Mutants of a nanobody designed against an HxlR-family regulator

The target is an HxlR-family transcriptional regulator from Bacteroidota.

Target sequence: MEKIYKIGSKTFNCPVALASNVINGKWKLQIINLLSSAEKVRYHVLKNDIVGISEKMLIQHLRELEADGLVSRKVYPVVPPMVEYALTKAGKNFVPVISSLREWGEQYKK

Starting nanobody (the binder, numbered sequentially along its chain): EVQLVESGGGVVQPGGSLRLSCAASGFDVEYVQMSWVRQAPGKGPEWVSSIIPGEDETYYADSVKGRFTISRDNSKNTLYLQMNSLRPEDTALYYCAREESVGGRASWKSSQGTLVTVSS

Co-folded model of the target and the binder:
């Protein structure tokens, strides 16, 4: 008995395939992890703290995470405008998965 | 190296229009928050407008809303400010600026600017 899962126009018959598609991207897990350690984070903090990420890749990943409902973006009308990112409720529900990946990765490399 | 070069300033009558350009090199304007800032004679800098990367959301100071439009052409790596219905109080040296990270804090890089004079 298989259930069909959808993200926009994409369909999946396996929840692991859906999850893999949602987090697909070299830096997405690191972005979620960094956002999980603070209530909200400014763009330049993300750029500075994620080693090797380009401005292009950061914006592209943030846009994709926002479109998938894991990250929210808020622009404050101060001078100049300030942009902050945070995990949504759905994004926060992903945090235990990050913890499991960390644990697996630590043991896998040793 | 990051460079910003403004152009398009000049003398115009009240009610006139000008389009300012800011040619960028050393980075892609598409992926960086960009702003226009102006400095009138004898006054401090005043933020005019910003464009936010991603969704291309634009923001304006109340004094210019409805008259000025910020935009960019990513293929030319150039930022623009279309200024319509110009007033004498818009007279200023206009700079483009980019947001950049310095020690985990936001800061702004800008250059010489281009002069706009609105007079009858």
């Amino acid at each position: 008995m298989e259930k069909i899962y959808k993200i926009g126009s994409k369909t999946f018959n396996c929840p692991v395939a859906l999850a893999s598609n949602v987090i697909n991207g070299k830096w997405k897990l690191q972005i979620i992890n960094l956002l999980s350690s603070a209530e909200k984070v400014r763009y330049h903090v993300l750029k500075n703290d994620i080693v090797g990420i380009s401005e292009k890749m950061l914006i592209q990943h943030l846009r994709e995470l926002e479109a998938d409902g894991l990250v929210s973006r808020k622009v404050y009308p101060v001078v100049p405008p300030m942009v902050e990112y945070a995990l949504t409720k759905a994004g926060k529900n992903f945090v235990p998965v990050i913890s499991s990946l960390r644990e697996w990765g630590e043991q896998y490399k040793k | 190296e990051v460079q910003l070069v403004e152009s398009g300033g000049g003398v115009v009558q009240p009610g006139g229009s000008l389009r300012l350009s800011c040619a960028a090199s050393g980075f892609d304007v598409e992926y960086v928050q960009m702003s226009w800032v102006r400095q009138a004679p004898g006054k401090g800098p005043e933020w005019v407008s910003s464009i936010i990367p991603g969704e291309d959301e634009t923001y304006y100071a109340d004094s210019v809303k409805g008259r000025f439009t910020i935009s960019r052409d990513n293929s030319k790596n150039t930022l623009y400010l279309q200024m319509n219905s110009l007033r004498p109080e818009d007279t200023a040296l206009y700079y483009c600026a980019r947001e950049e990270s310095v020690g985990g804090r936001a800061s702004w890089k800008s250059s010489q600017g281009t002069l706009v004079t609105v007079s009858s």

All structures and binding effects described here are computed rather than measured, so however believable they seem, they remain predictions.

1. What does p.Tyr31Lys + p.Gly104Asp do to the starting binder, the first incumbent? Result: The mutant ranks worse and is dropped. In the incumbent, binder Tyr31 lies against target Glu55, Lys56 and Ile59, while binder Gly104 makes a backbone hydrogen bond to target His44. The mutant cannot be placed reliably on the target. Lysine may be a poor substitute for a broad ring beside the positive target Lys56, but the aspartate could also be responsible.

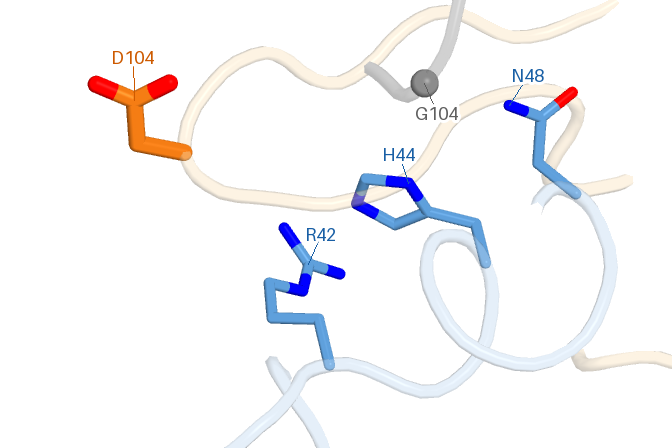
The p.Gly104Asp edit near target Arg42, His44 and Asn48, with the mutant laid onto the earlier pose, the old residue in gray, the new in orange and the target's in blue. Each close-up shows one of several predicted models, with close polar atoms joined by dashes; a bond that most other predictions lack is treated as absent in the text.

2. How does p.Arg98Asn + p.Ser101Leu compare with the incumbent? Result: It underperforms in silico, so the starting design stays. Binder Arg98 forms a salt bridge with target Glu55, and binder Ser101 sits against target His44. Asparagine lacks the charge for that bridge, and leucine needs more room than serine. Either could matter, and the mutant's pose is too uncertain to tell them apart.

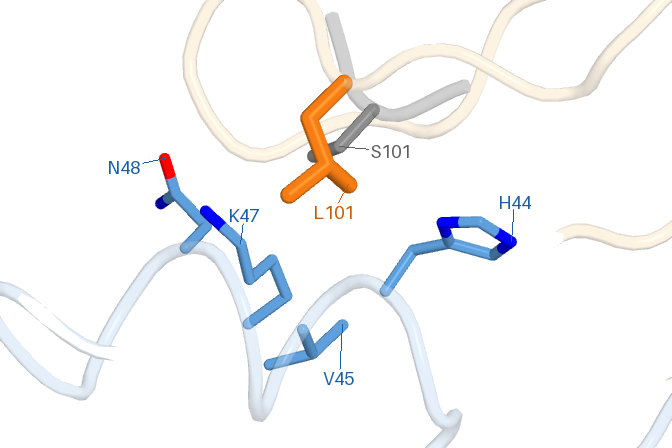
The p.Ser101Leu edit with target His44, Val45, Lys47 and Asn48.

3. What follows from p.Glu55Gly + p.Ala106Pro in the binder? Result: The ranking is essentially unchanged, and neither edit is kept. The binder's own Glu55 only grazes target Arg73, and the glycine likewise grazes target Arg63. Binder Ala106 rests on target His44, whereas the proline finds no lasting partner. That contact may be worth little here, or the glycine may offset its loss.

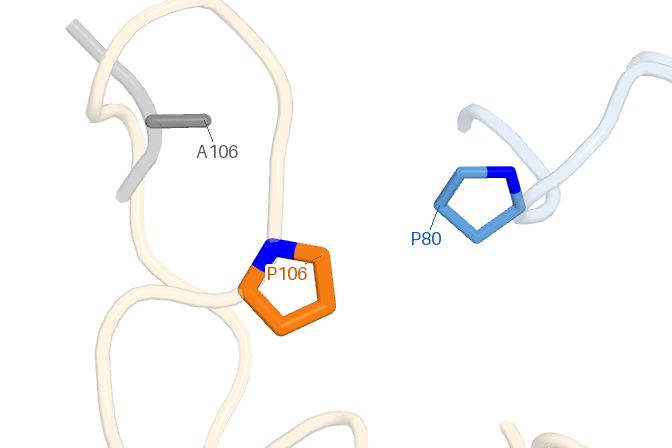
The p.Ala106Pro edit with target Pro80, the old binder laid onto the new pose.

4. Where does p.Glu57Phe + p.Gly104Ser rank? Result: It ranks worse than the incumbent, which stays. Phenylalanine cannot reproduce the salt bridge from binder Glu57 to target Arg73, and serine may restrict the backbone through which binder Gly104 bonds to target His44. No dependable pose emerges. The lost charge pair is a plausible cause, though it is not tested alone.

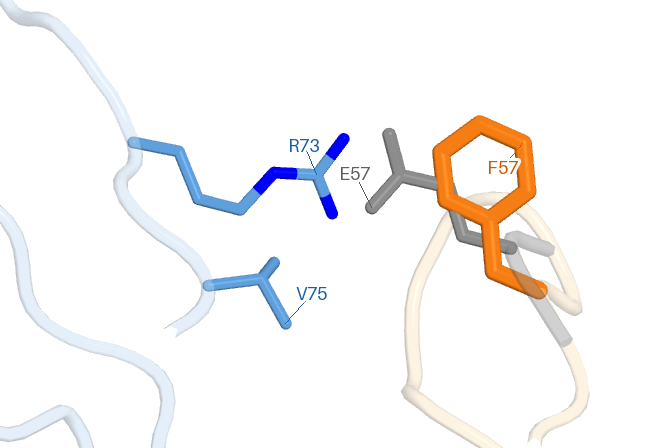
The p.Glu57Phe edit with target Arg73 and Val75.

5. What is the effect of p.Ile52Leu + p.Pro53Glu? Result: The pair is expected to enhance affinity, and this mutant becomes the incumbent. Binder Ile52 contacts target Val83, while Leu52 reaches target Val75 and Pro81 as well. Leucine branches farther from the backbone, which may fit it better to this hydrophobic patch. At binder position 53, glutamate keeps the proline's contact with target Ile59. The wider packing is an attractive explanation, but the credit belongs to the pair.

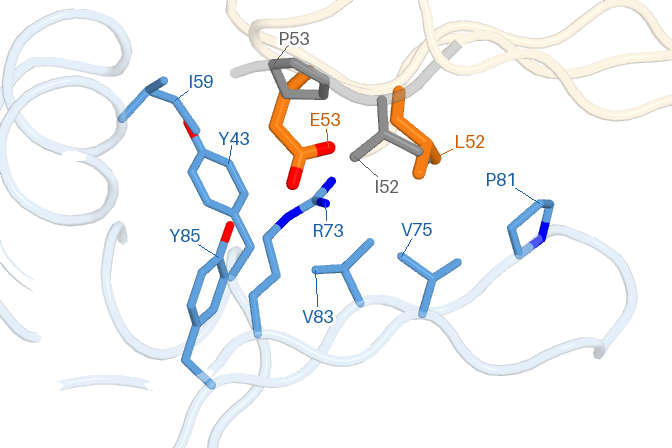
The p.Ile52Leu + p.Pro53Glu edits with target Tyr43, Ile59, Arg73, Val75, Pro81, Val83 and Tyr85.

6. How does the new incumbent respond to p.Gly104Arg + p.Arg105Met? Result: By the model, the mutant is less likely to bind, and it is set aside. Binder Gly104 only brushes target His44 and Asn48, and binder Arg105 brushes the same histidine. The new Arg104 has no stable contact, and Met105 scarcely reaches target Pro80. Nearby, binder Ala106 comes off target His44 and binder Trp108 off target Pro80, suggesting that the edits shift the surrounding loop.

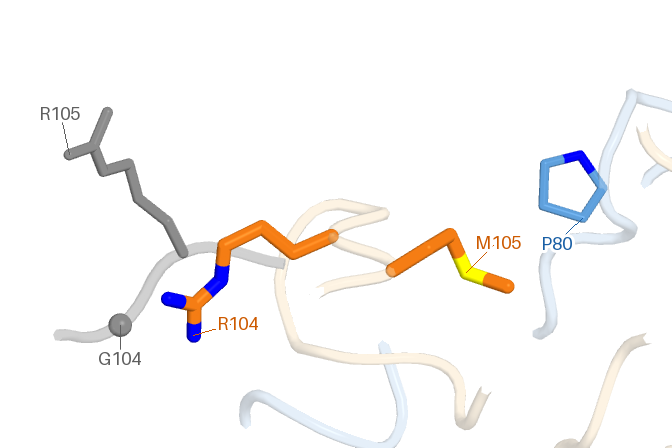
The p.Gly104Arg + p.Arg105Met edits with target Pro80, the old binder laid onto the new pose.

7. What happens with p.Ser101His? Result: The mutant ranks worse and is not kept. Binder Ser101 nestles against target His44, but the histidine replacing it holds no consistent contact with the target. The ring probably does not fit the space that serine occupies, which would also agree with the leucine in mutant 2.

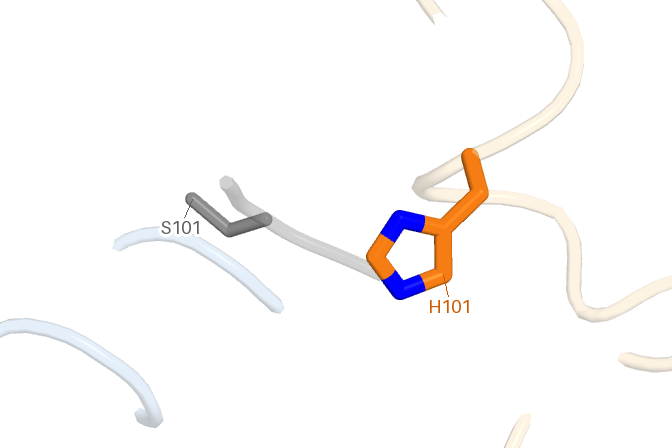
The p.Ser101His edit, with the old binder laid onto the new pose and no target residue near enough to draw.

8. How does p.Leu52Gly + p.Arg98Lys fare? Result: It underperforms badly in silico, leaving the incumbent in place. Glycine removes the side chain that covers target Val75, Pro81 and Val83. Lysine keeps the charge that binder Arg98 offers target Glu55, but has a shorter reach and fewer ways to form hydrogen bonds. With no trustworthy pose, the loss cannot be divided between the edits.

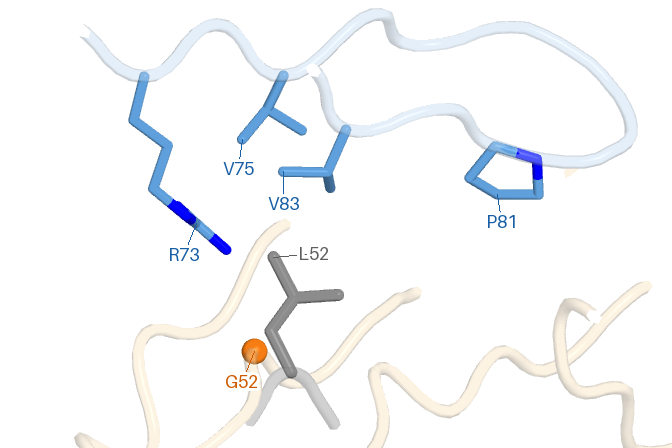
The p.Leu52Gly edit with target Arg73, Val75, Pro81 and Val83.

9. What does the model make of p.Gln33Val? Result: This edit is expected to reduce affinity sharply and is dropped. Binder Gln33 donates a hydrogen bond to the backbone of target Pro81, whereas the short, nonpolar valine merely skims target Val83. Binder Val32 also loses its contact with target Glu55. Binder Glu53 gains a backbone hydrogen bond to target Arg63 and a hydrogen bond to target Tyr85, but these apparently do not compensate.

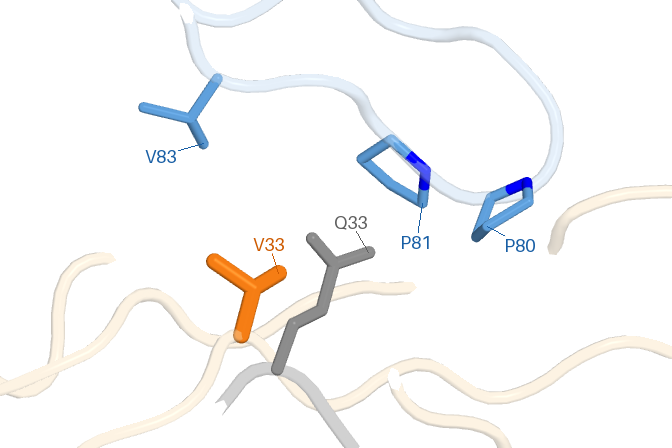
The p.Gln33Val edit with target Pro80, Pro81 and Val83.

10. What about p.Val32His, one position earlier? Result: The mutant ranks far worse, and the incumbent stands. Binder Val32 sits against target Glu55, the residue that also pairs with binder Arg98. A larger, more polar ring may crowd this spot, although the model gives no reliable arrangement in which to check the idea.

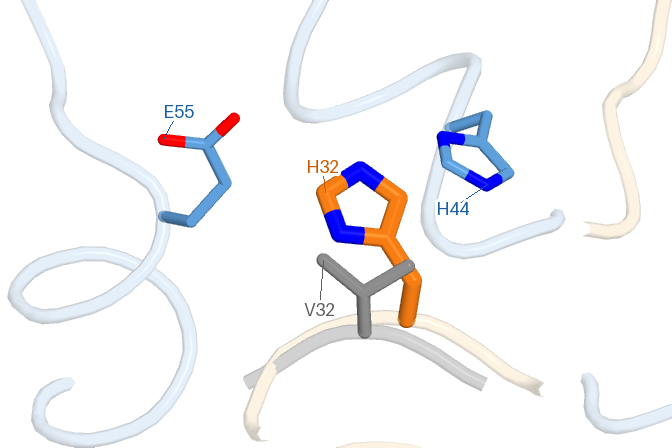
The p.Val32His edit with target His44 and Glu55.

11. How does p.Ser50Ile affect the prediction? Result: Binding becomes far less likely, by the model, so serine stays. Binder Ser50 lies against target Pro81, in the loop that binder Trp47 also contacts. Isoleucine might seem a good hydrophobic partner for a proline, yet the mutant has no well-defined pose. Its bulky, branched side chain may leave too little room for the target loop.

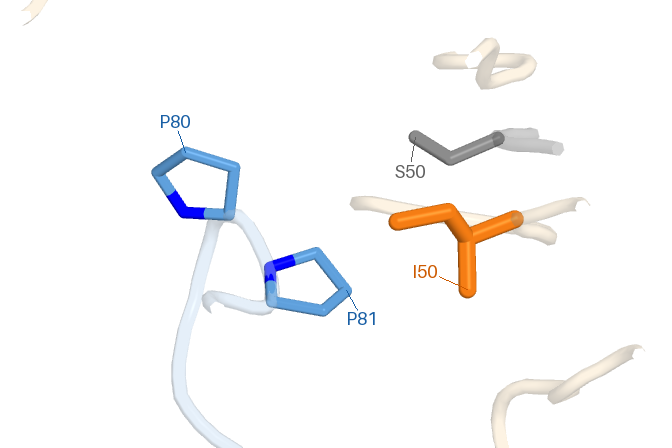
The p.Ser50Ile edit with target Pro80 and Pro81.

12. What does p.Arg98Asn do on its own? Result: It ranks far worse and is discarded. The short, neutral asparagine cannot replace the salt bridge from binder Arg98 to target Glu55, and the complex is no longer predicted with confidence. Unlike mutants 2 and 8, this one isolates the position, supporting the inference that a long, positive side chain matters here.

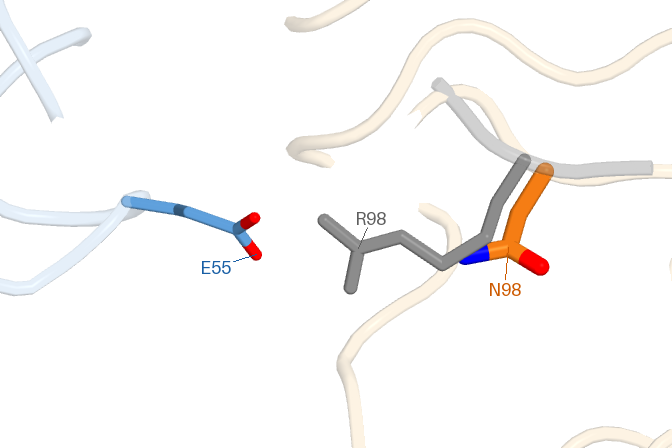
The p.Arg98Asn edit with target Glu55.

13. Where does p.Tyr31Phe + p.Leu52Tyr stand against the incumbent? Result: A large reduction in affinity is expected, and both edits are dropped. In the incumbent, binder Tyr31 lies across target Glu55, Lys56 and Ile59 and has a backbone hydrogen bond with target Tyr43. Phenylalanine keeps the ring but loses the hydroxyl, while tyrosine at position 52 may be too large for the patch of target Val75, Pro81 and Val83. The mutant's placement is uncertain, and neither edit can be singled out.

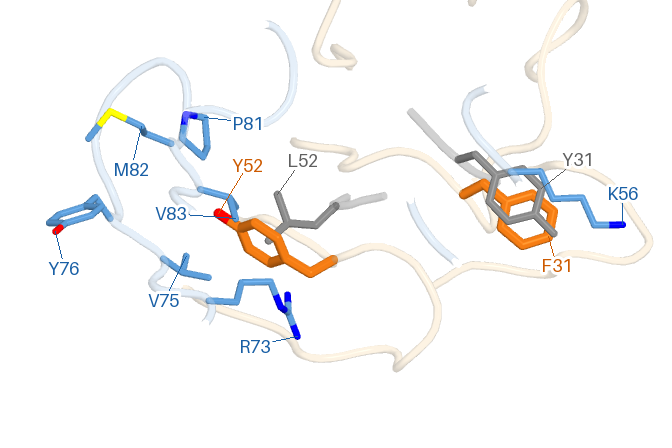
The p.Tyr31Phe + p.Leu52Tyr edits with target Lys56, Arg73, Val75, Tyr76, Pro81, Met82 and Val83.

14. What comes of p.Phe27Tyr? Result: The mutant outperforms the incumbent in silico and replaces it, carrying Leu52 and Glu53 along. Binder residue 27 makes only glancing contact with target Glu55, both before and after the hydroxyl is added. The contacts do not explain the gain.

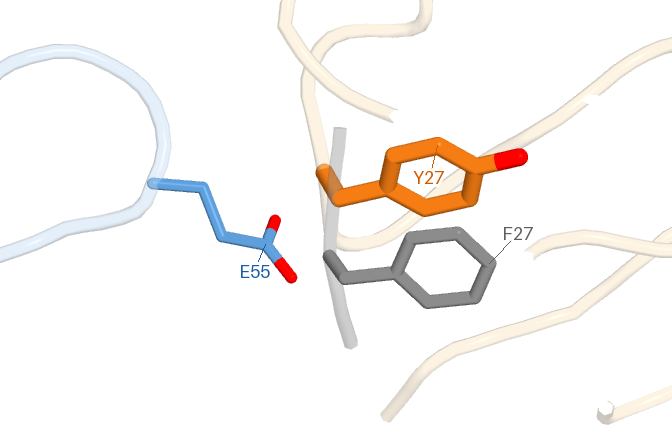
The p.Phe27Tyr edit with target Glu55.

15. How does p.Ala106Pro fare as a single edit? Result: It ranks worse, so alanine is retained. The proline keeps the alanine's contact with target His44 and adds one with target Arg42, while binder Tyr31 picks up a backbone hydrogen bond to target Tyr43. These additions do not account for the decline. The same edit was part of the neutral mutant 3, so its effect may depend on the rest of the sequence.

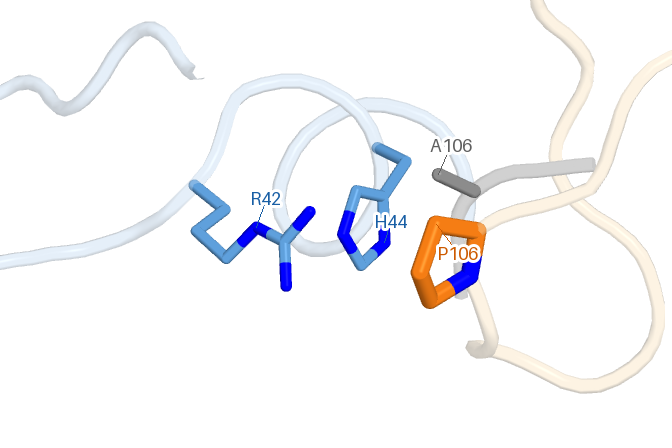
The p.Ala106Pro edit with target Arg42 and His44.

16. And p.Ala106Asn at the same position? Result: This mutant is far less likely to bind, by the model, and is not kept. Asparagine gives up the alanine's packing against target His44 and only just reaches target Arg42. Binder Tyr31 again gains the backbone hydrogen bond to target Tyr43, without rescuing the design. A small methyl group seems to suit this site better than a polar amide.

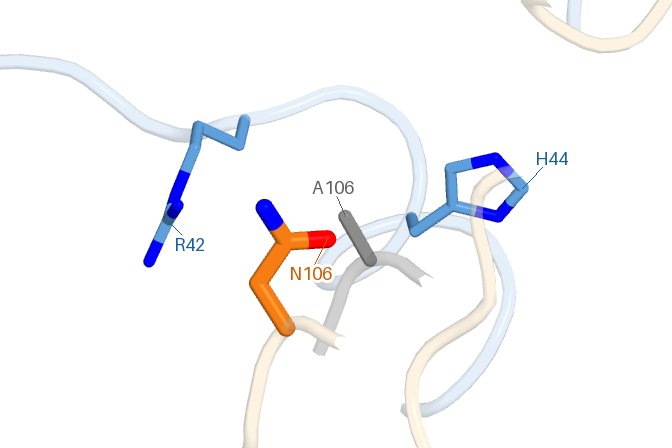
The p.Ala106Asn edit with target Arg42 and His44.

17. What is predicted for p.Ser50Pro? Result: The mutant ranks better and takes over as the incumbent. Where binder Ser50 meets target Pro81 alone, Pro50 fits against both target Pro80 and Pro81. Elsewhere, binder Tyr31 gains contact with target Gln60, and binder Tyr59 loses contact with target Val75. Given the isoleucine in mutant 11, the benefit probably comes from the compact shape of the ring more than from hydrophobicity alone.

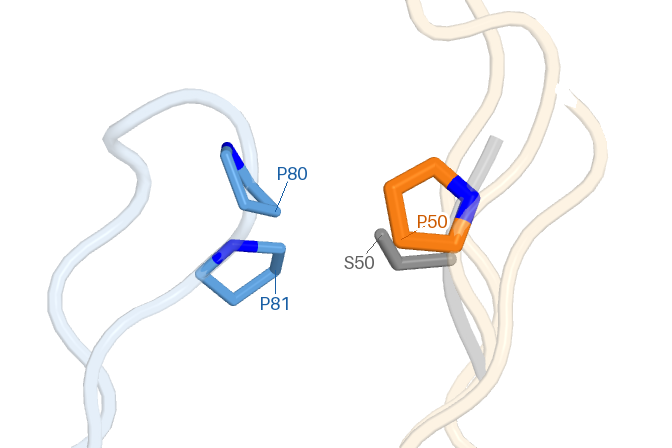
The p.Ser50Pro edit with target Pro80 and Pro81.

18. How does p.Val32Tyr compare? Result: It underperforms by a wide margin in silico, and valine stays. The tyrosine still rests on target Glu55 and even adds a hydrogen bond to it. However, binder Arg98 loses its salt bridge to that glutamate, and binder Tyr31 loses both its packing and its hydrogen bond with target Gln60. As with histidine in mutant 10, a ring appears too large here, and its new bond seems to cost more valuable ones.

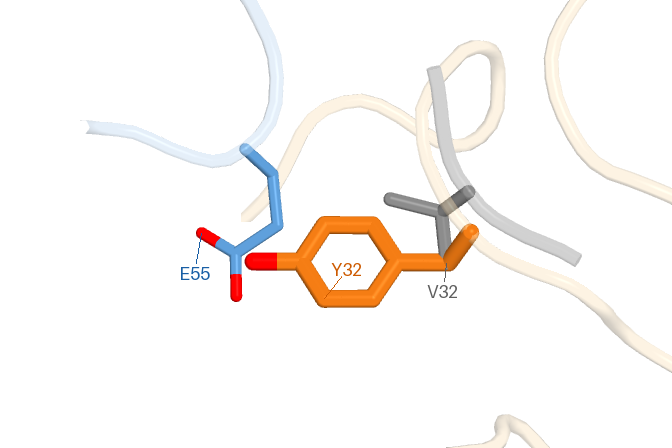
The p.Val32Tyr edit with target Glu55.

The best design overall is mutant 17, which carries p.Phe27Tyr + p.Ser50Pro + p.Ile52Leu + p.Pro53Glu. It ranks far better than the starting nanobody, and its interface is predicted with confidence.

Final sequence: EVQLVESGGGVVQPGGSLRLSCAASGYDVEYVQMSWVRQAPGKGPEWVSPILEGEDETYYADSVKGRFTISRDNSKNTLYLQMNSLRPEDTALYYCAREESVGGRASWKSSQGTLVTVSS

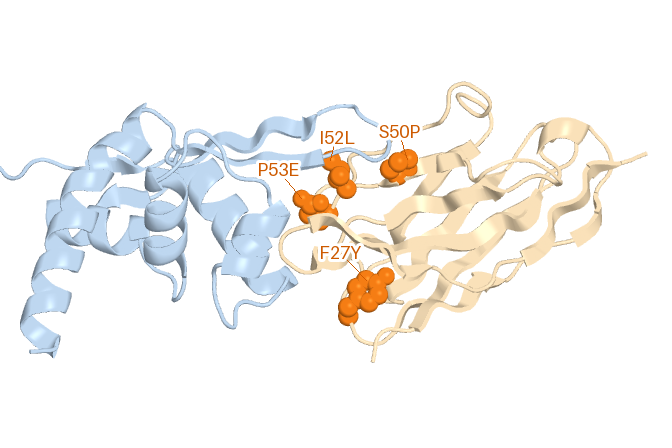
The whole final complex, with the target in pale blue, the binder in pale orange and the side chains that differ from the start as orange spheres.

Against this target, the predictions favor a close, mostly nonpolar fit around the loop from Val79 to Pro81 and the neighboring strand residues Val75 and Val83. The binder supplies a compact proline at position 50 and a medium-sized aliphatic leucine at 52, surrounded by the rings of Trp47, Tyr59 and Trp108. Binder position 33 appears to need a hydrogen-bond donor, such as glutamine, long enough to reach the backbone of target Pro81.

Around that patch, the favored design pairs opposite charges. Binder Arg98 with target Glu55 has the strongest support, and binder Glu53 and Glu57 both meet target Arg73 in the final model. Along the target's helices, binder Tyr31 covers target Lys56, Ile59 and Gln60, and the small binder Val32 leaves room for the bridge to target Glu55. Target His44 is held by binder Glu99 and the small Ser101 and Ala106. Tyrosine is preferred to phenylalanine at binder position 27, for reasons the contacts do not reveal.

In the binder, the predictions argue against rings at 32 and 101, valine at 33, isoleucine at 50, loss of the long positive side chain at 98, and asparagine or proline at 106. Replacing Tyr31, Leu52, Glu57 or Gly104 also looks unpromising, though that evidence comes only from paired edits. Overall, the predictions favor an added contact only when the Arg98 salt bridge and the fit of the small residues survive it.